Mutating a minibinder against Cas2

A tyrosine stands out from a helix of the target, with arginines close by. It marks the site considered here on the CRISPR-associated endoribonuclease Cas2 from Chromatiaceae. The binder is a 76-residue minibinder of three helices. Every structure and binding outcome below comes from computation, not experiment.

Target sequence: MAFYLVCFDITEDRARYRVGAALLDYGTRVQRSVFEIEVPSGAELERLREAISQELAEDDDCRFYALCKTCRRRSTDTNGERVAYLPAAVLI

Starting binder: NKEEELKFIRRKAKEFIEKLIDNGLDKLAEEFLEAFEKVVRKLRKTDSPEKQEKIVEKFKEIMKEFRKEIEEAKKN

Predicted complex (target, then binder):
Amino acid sequence: MAFYLVCFDITEDRARYRVGAALLDYGTRVQRSVFEIEVPSGAELERLREAISQELAEDDDCRFYALCKTCRRRSTDTNGERVAYLPAAVLI
Amino acid sequence: NKEEELKFIRRKAKEFIEKLIDNGLDKLAEEFLEAFEKVVRKLRKTDSPEKQEKIVEKFKEIMKEFRKEIEEAKKN
């Protein structure tokens, strides 16, 4: 499992939501154009990148920032609450 | 199987977004994503199984409301 912060700048609305839908397979939206995801393998990462790339116009951008365990453990919001992890939604 | 339940919730959200986009309801797609974000944020803030169950039930109610919106759009 590898963790990514995914940030994108996509102008066309339908493409933007299709990229969001693809990212929902692996994680959740945390801000309007920002997702936190966990990807189980490099093969799945490459498939995800390809699917997203097909939605991007020439001036669009989508970036994957890999976060190690140490960086994730130290990541907080402005209230000091932990971020950079996927919640246990299954508990609900 | 808790891992499968989490995948189920995210899969349902993905399906709703795709349906909203396919029906030209882009503004509703944004509203749904904002509602889902609030659900995820609330889940992060509690470990109580009772509170978590209530949060999931609210999400199911939200999905029912959006399902009605999709059906109304199909009639037009």

That tyrosine is the target's Tyr17. The site runs from its helix, across a strand carrying Thr28 and Arg29, to a loop around Pro87. The binder's first two helices supply most of the contacts. Mutations always refer to the binder, and each variant is compared with the baseline, the best design up to that point.

1. Is K2D/R10K a good idea or a bad one for binding? A bad one, as predicted binding drops. In the baseline, binder Lys2 rests on target Val90, while binder Arg10 lies against target Leu24 and Gly27 and hydrogen-bonds to the Leu24 backbone. The variant cannot be placed reliably on the target. Lysine's shorter reach may cost that bond, but the charge reversal at position 2 could also be responsible.

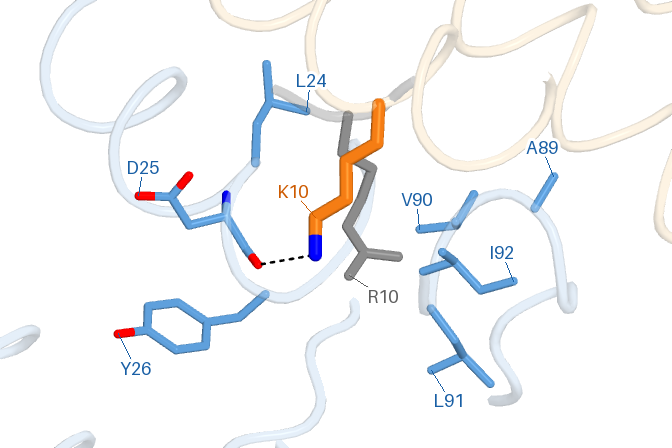
R10K near target Leu24, Asp25 and Tyr26, with the old side chain gray, the new one orange and target residues blue. Dashes in these pictures mark polar contacts in a single prediction; only those that persist from model to model count as bonds in the text.

2. Which label fits E37L/Q52Y: beneficial, detrimental or neutral? Detrimental, by prediction. Binder Glu37, on the second helix, lies along target Arg29 and forms a salt bridge with it, which leucine cannot do. Gln52, on the binder's third helix, has no lasting contact. The lost charge is the natural suspect, though the mutations come together and the variant's docking is uncertain.

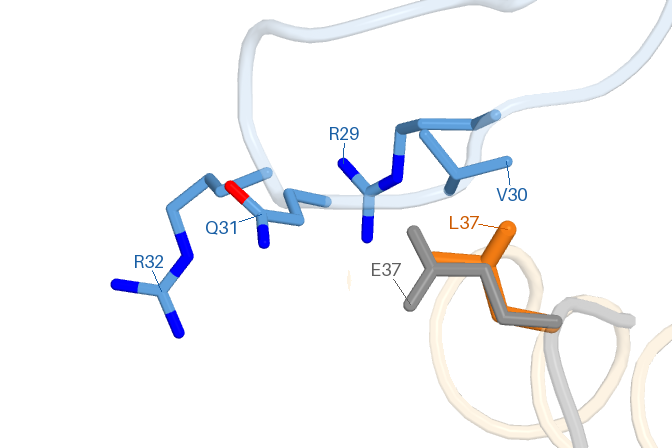
E37L beside target Arg29, Val30, Gln31 and Arg32, with the variant overlaid on the earlier design's pose.

3. Is E5R/E37F predicted to strengthen or weaken binding? To weaken it. Binder Glu5 has no regular partner on the target, whereas phenylalanine at 37 again removes the acid that pairs with target Arg29. No dependable arrangement emerges, so the new contacts are unknown, but the shared loss adds to the suspicion that this charge matters.

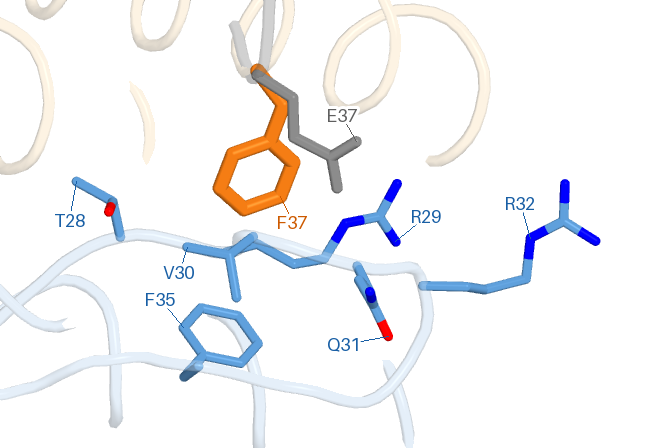
E37F near target Thr28, Arg29 and Arg32, with the variant superimposed on the earlier design's pose.

4. What is the verdict on E18L/D26F? Strongly favourable, with far better predicted binding. On the binder's first helix, Leu18 keeps the contact that glutamate made with target Ala21, now with a nonpolar side chain. On the second, Asp26 sat near a like charge, target Asp13, and Phe26 instead settles against target Asp13, Arg14 and Tyr17. Trading repulsion for aromatic packing plausibly helps, though neither mutation is tested alone. Both enter the baseline.

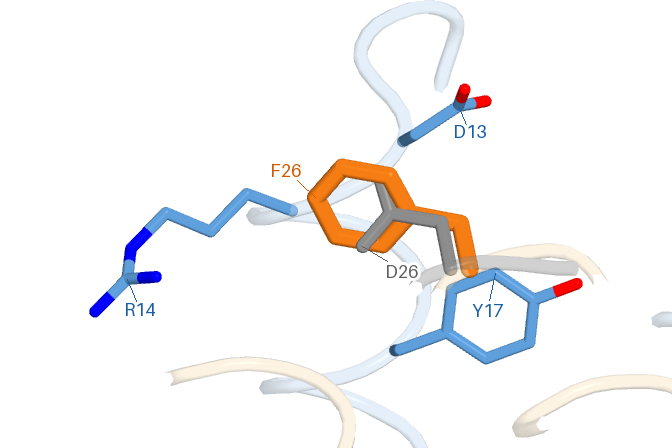
D26F with target Asp13, Arg14 and Tyr17.

5. Would E37F hurt how this binder sticks? Yes, it is predicted to hurt badly. The ring lies against target Arg29 and Val30, but the salt bridge from position 37 is gone. Binder Glu34 picks up a bridge to that arginine without rescuing the result. This variant isolates position 37, and suggests that nonpolar bulk is a poor substitute for its negative charge.

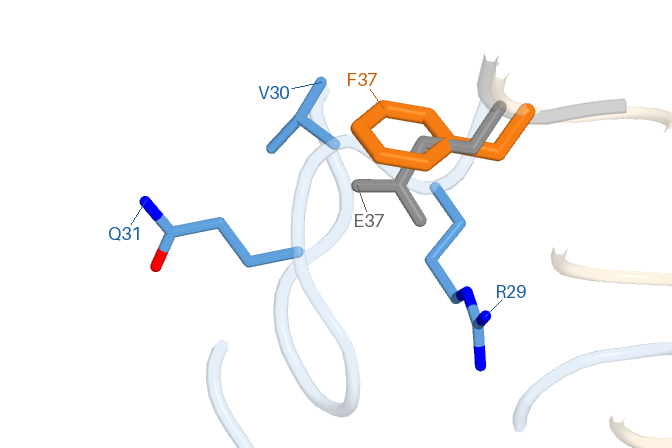
E37F with target Arg29, Val30 and Gln31.

6. Good idea or bad idea: K60E? Neither, as predicted binding holds steady. Position 60 is on the binder's third helix, and neither lysine nor glutamate keeps hold of the target there. That probably explains why a full charge reversal matters so little. The baseline keeps Lys60.

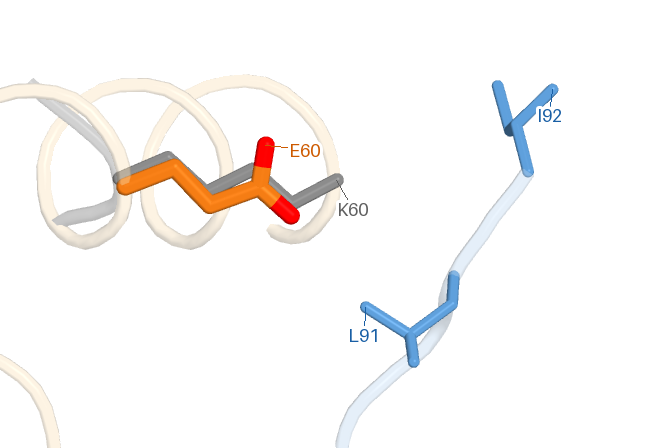
K60E with target Leu91 and Ile92.

7. Is V40I beneficial, detrimental or neutral? Neutral in the prediction. Valine and isoleucine, on the binder's second helix, both nestle against target Thr28 and Pro87. The extra carbon finds no new partner, and elsewhere binder Ile21 loses its packing against target Arg14. The spot seems to accept either branched side chain, and Val40 stays.

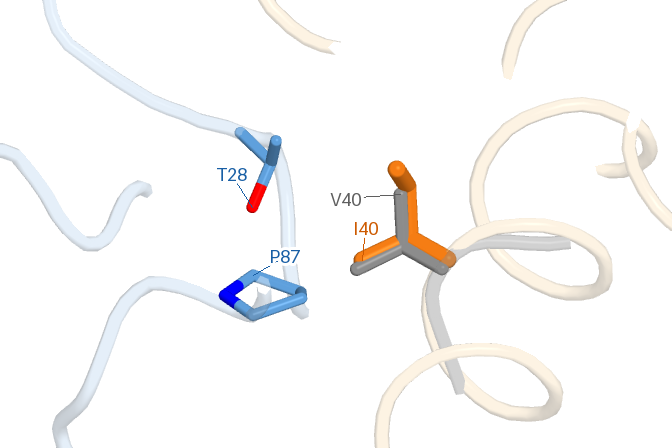
V40I with target Thr28 and Pro87.

8. Should F26H/E37A strengthen or weaken binding? It is predicted to weaken it greatly. Binder His26 meets the same target residues as phenylalanine, Asp13, Arg14 and Tyr17, but with a smaller, more polar ring. Binder Ala37 only grazes target Arg29, and binder Glu34 loses its salt bridge to target Arg32. Given variant 5, the missing acid could account for the drop, leaving histidine's own effect unresolved.

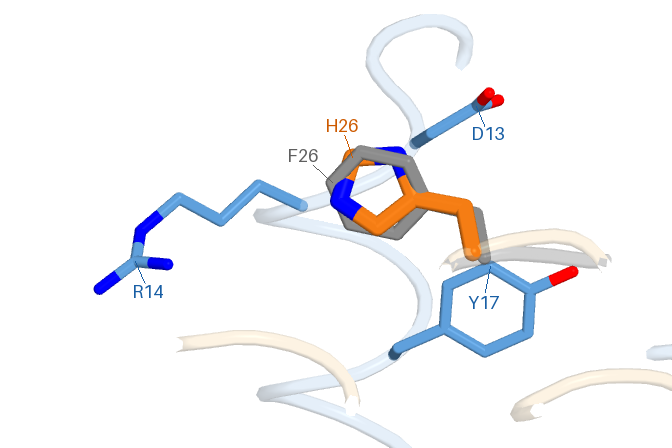
F26H with target Asp13, Arg14 and Tyr17.

9. How does E5D/E30K fare? Very unfavourably, with much weaker predicted binding. Binder Glu30, on the second helix, hydrogen-bonds to target Tyr17 and forms salt bridges with target Arg29 and Arg32. Lysine would bring a positive charge to those arginines, and the variant finds no convincing placement. That repulsion is a likelier cause than shortening binder Glu5, which has no stable contact.

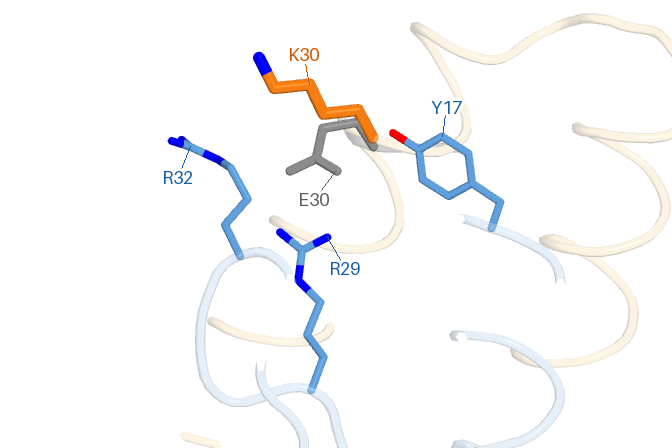
E30K with target Tyr17, Arg29 and Arg32.

10. Would R44K/Q52R harm binding? No, it is expected to help. Like the arginine before it, Lys44 on the binder's second helix pairs with target Glu36, hydrogen-bonds to the backbone of target Tyr85 and lies against Tyr85 and Pro87. It also reaches target Leu86. Binder Arg52 stays clear of the target, and binder Ile21 loses its packing against target Arg14. The slimmer lysine may fit the loop better, but credit cannot be divided. Both mutations are carried forward.

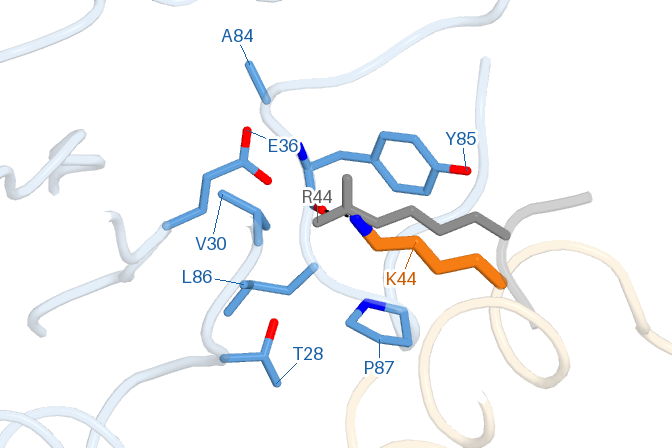
R44K with target Glu36, Tyr85, Leu86 and Pro87.

11. Is L18W a good idea? No, predicted binding falls sharply. Tryptophan keeps the contact with target Ala21 and adds target Arg18, and binder Glu30 gains packing against target Tyr17. Along the first helix, however, binder Leu6, Arg10 and Lys14 lose their packing against target Pro87, Thr28 and Leu24, respectively. The large ring seems to lever that helix out of place, making a local gain costly.

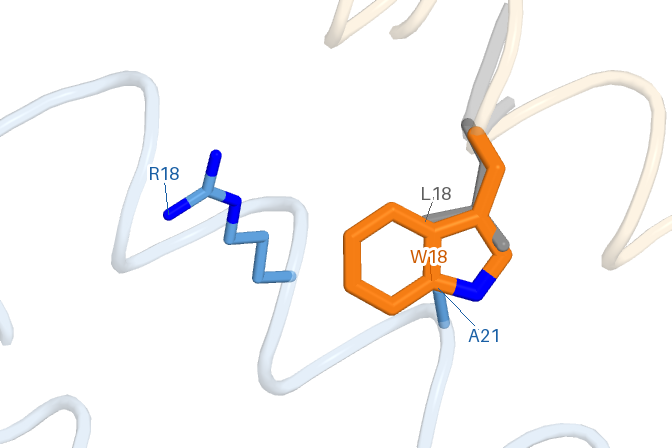
L18W with target Arg18 and Ala21.

12. Which label suits E3M/I21E? Detrimental, according to the prediction. Binder Ile21, on the first helix, lies against target Tyr17 and Arg18, and its backbone hydrogen-bonds to target Arg14. Glutamate keeps the packing and forms salt bridges with both arginines, but loses that bond. Binder Met3 gives up a faint contact with target Ala88. Binder Ile17 gains contact with target Tyr17, while binder Arg10 releases the target's Leu24 backbone. The new bridges may not repay the cost of pulling a charge partly out of water.

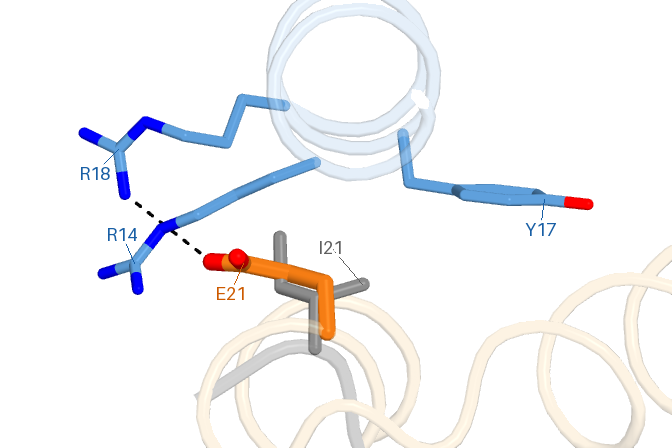
I21E with target Arg14, Tyr17 and Arg18.

13. Is I21E/A29V predicted to strengthen or weaken binding? To weaken it, by a wide margin. Binder Glu21 meets target Arg14 and Arg18 and bridges to Arg14, again without the backbone bond. Binder Val29 touches target Tyr17 as alanine did, and binder Leu6 slips off target Ala88. Valine may crowd the tyrosine, and it suits a helix less well. Glutamate at 21 is common to this loss and the previous one, though never isolated.

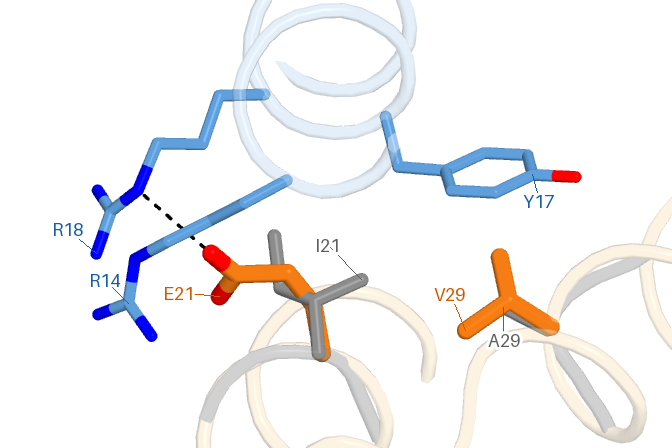
I21E and A29V with target Arg14, Tyr17 and Arg18.

14. What is the verdict on L43F? Favourable, as predicted binding improves. Leu43, on the binder's second helix, has no consistent target contact in this baseline, and phenylalanine only brushes target Pro87. Elsewhere, binder Lys2 gains a hydrogen bond to the Pro87 backbone and contact with target Ala88, and binder Arg10 moves its hydrogen bond from the target's Leu24 backbone to that of Tyr26. The salt bridges from binder Asp22 to target Arg14 and binder Lys44 to target Glu36 disappear. These trades do not clearly explain the gain, although the ring may alter how the helices sit. Phe43 joins the baseline.

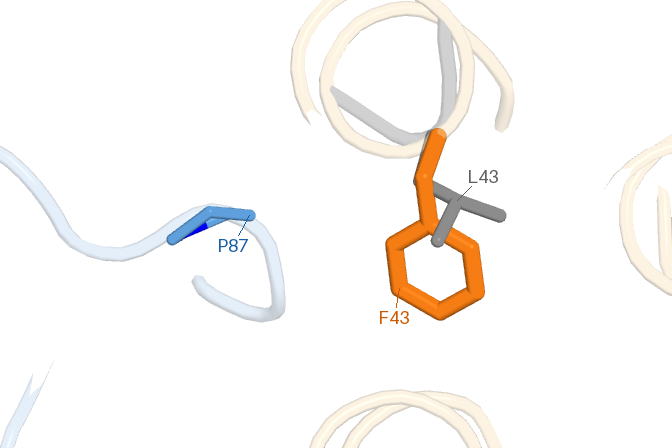
L43F with target Pro87.

15. Would L6I/I21V hurt binding? No, it is predicted to have little effect. Binder Val21 preserves isoleucine's packing against target Arg14, Tyr17 and Arg18, along with the backbone bond. Binder Ile6 keeps target Pro87 but drops Ala88, while binder Lys44 regains its bond to the target's Tyr85 backbone. These conservative swaps appear to preserve the fit, and the baseline is unchanged.

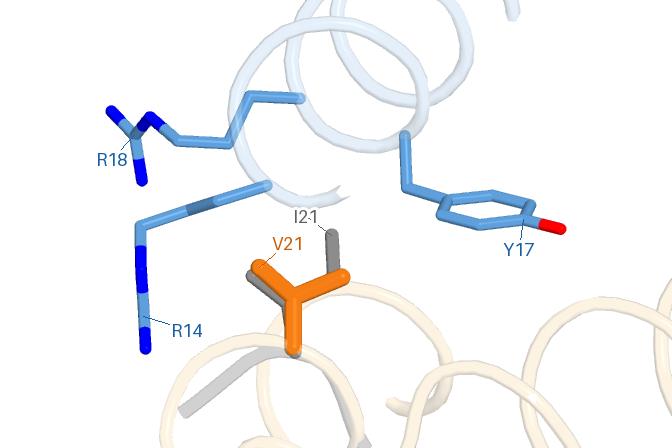
I21V with target Arg14, Tyr17 and Arg18.

16. Is I21V/I70V a good or a bad idea? Neither, really, since predicted binding stays level. Binder Val21 again reproduces isoleucine's contacts, and position 70, on the third helix, engages the target with neither side chain. Trimming a carbon from each seems harmless, but gives no reason to replace the baseline.

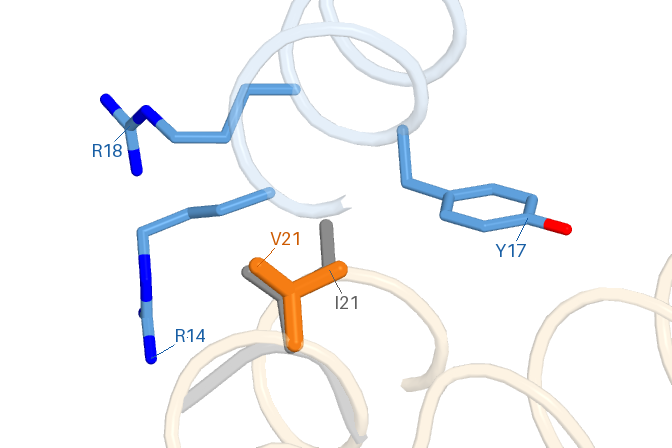
I21V beside target Arg14, Tyr17 and Arg18.

17. Beneficial, detrimental or neutral: E3R/F66Y? Neutral, as computed. Where binder Glu3 just reaches target Ala88, arginine lies across Ala88 and Ala89. Binder Lys2 and Leu6 lose Ala88, however, and Lys2 trades its hydrogen bond to target Pro87 for simple packing. Binder Arg10 recovers its bond to target Leu24, and binder Lys44 its bridge to target Glu36. Binder position 66 remains outside the interface. Gains and losses seem to cancel, and neither mutation is kept.

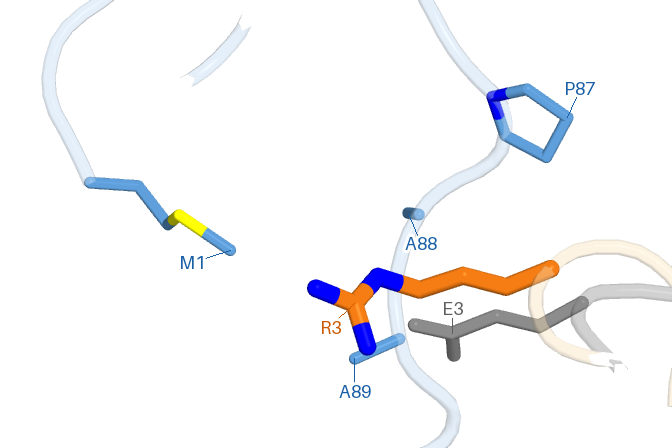
E3R with target Pro87, Ala88 and Ala89.

18. Does E3R/R11K strengthen or weaken predicted binding? Neither, as it stays about the same. Binder Arg3 again covers target Ala88 and Ala89, with the same changes at binder Lys2 and Leu6. Binder Lys44 regains its links to target Glu36 and the Tyr85 backbone, while position 11 has no persistent partner with either residue. Arg3 appears mainly to take over surface that its neighbours already used, and the baseline stands.

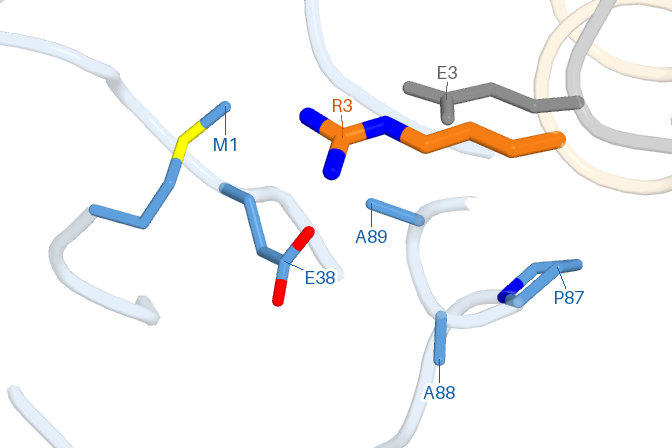
E3R near target Glu38, Pro87, Ala88 and Ala89.

19. And the verdict on F8Y/I21V? Neutral, with predicted binding essentially unchanged. Position 8, on the binder's first helix, makes no sustained target contact with or without the hydroxyl. Binder Val21 holds the same target residues as isoleucine, and binder Arg10 regains its bond to the target's Leu24 backbone. The result fits a tolerance for either branched nonpolar residue at 21. Neither mutation is adopted.

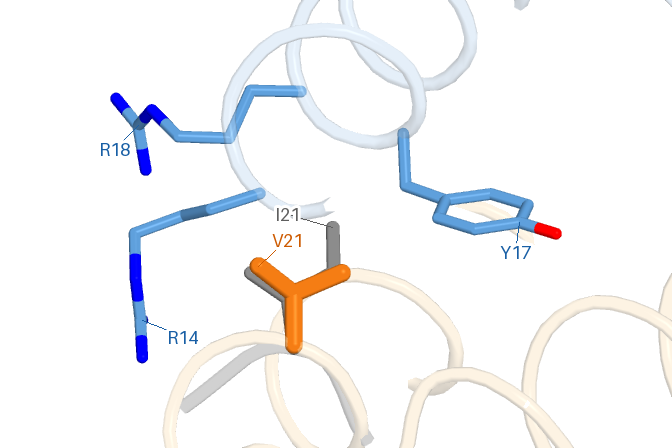
I21V next to target Arg14, Tyr17 and Arg18.

The best design overall is variant 14, which carries E18L/D26F/L43F/R44K/Q52R. It is predicted to bind far better than the starting design, and its interface is modelled with confidence.

Final binder: NKEEELKFIRRKAKEFILKLIDNGLFKLAEEFLEAFEKVVRKFKKTDSPEKREKIVEKFKEIMKEFRKEIEEAKKN

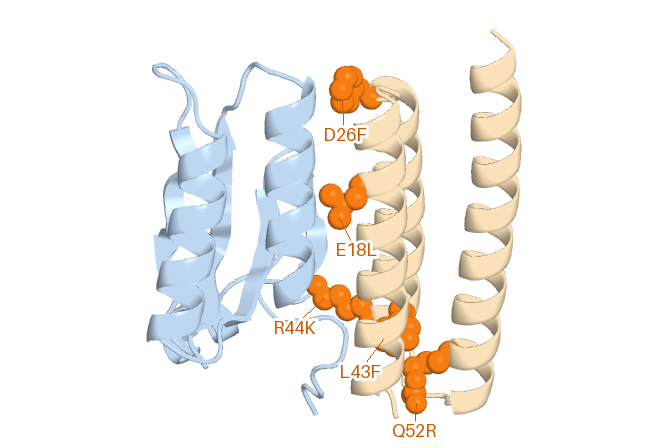
The final complex, with the target pale blue, the binder pale orange and side chains that differ from the start as orange spheres.

What does this target want from a binder? The predictions favour acids facing its Arg29 and Arg32. Binder Glu30, Glu34 and Glu37 supply them, with the clearest evidence for Glu37. Around target Tyr17 they favour nonpolar packing, from phenylalanine at binder position 26 and isoleucine or valine at 21, alongside Ala29 and Leu33. Over target Ala21, a medium-sized leucine at binder position 18 fits.

Further along the site, the favoured design uses binder Arg10 to bond to the target backbone, and binder Lys14 to pair with target Asp25. Toward the target's Pro87 loop, the predictions accept leucine or isoleucine at binder position 6 and valine or isoleucine at 40. They favour phenylalanine at 43, and lysine at 44 at least in company with Arg52. Binder Lys2 bonds to that loop's backbone, and binder Lys45 pairs with target Glu81.

The predictions argue against removing the acid at binder position 37 or placing tryptophan at 18. On the weaker evidence of paired mutations, they also disfavour a positive charge at 30, an acid at 21 or 26, and the K2D/R10K combination. An added contact, even a salt bridge, is best judged by what the rest of the interface gives up for it.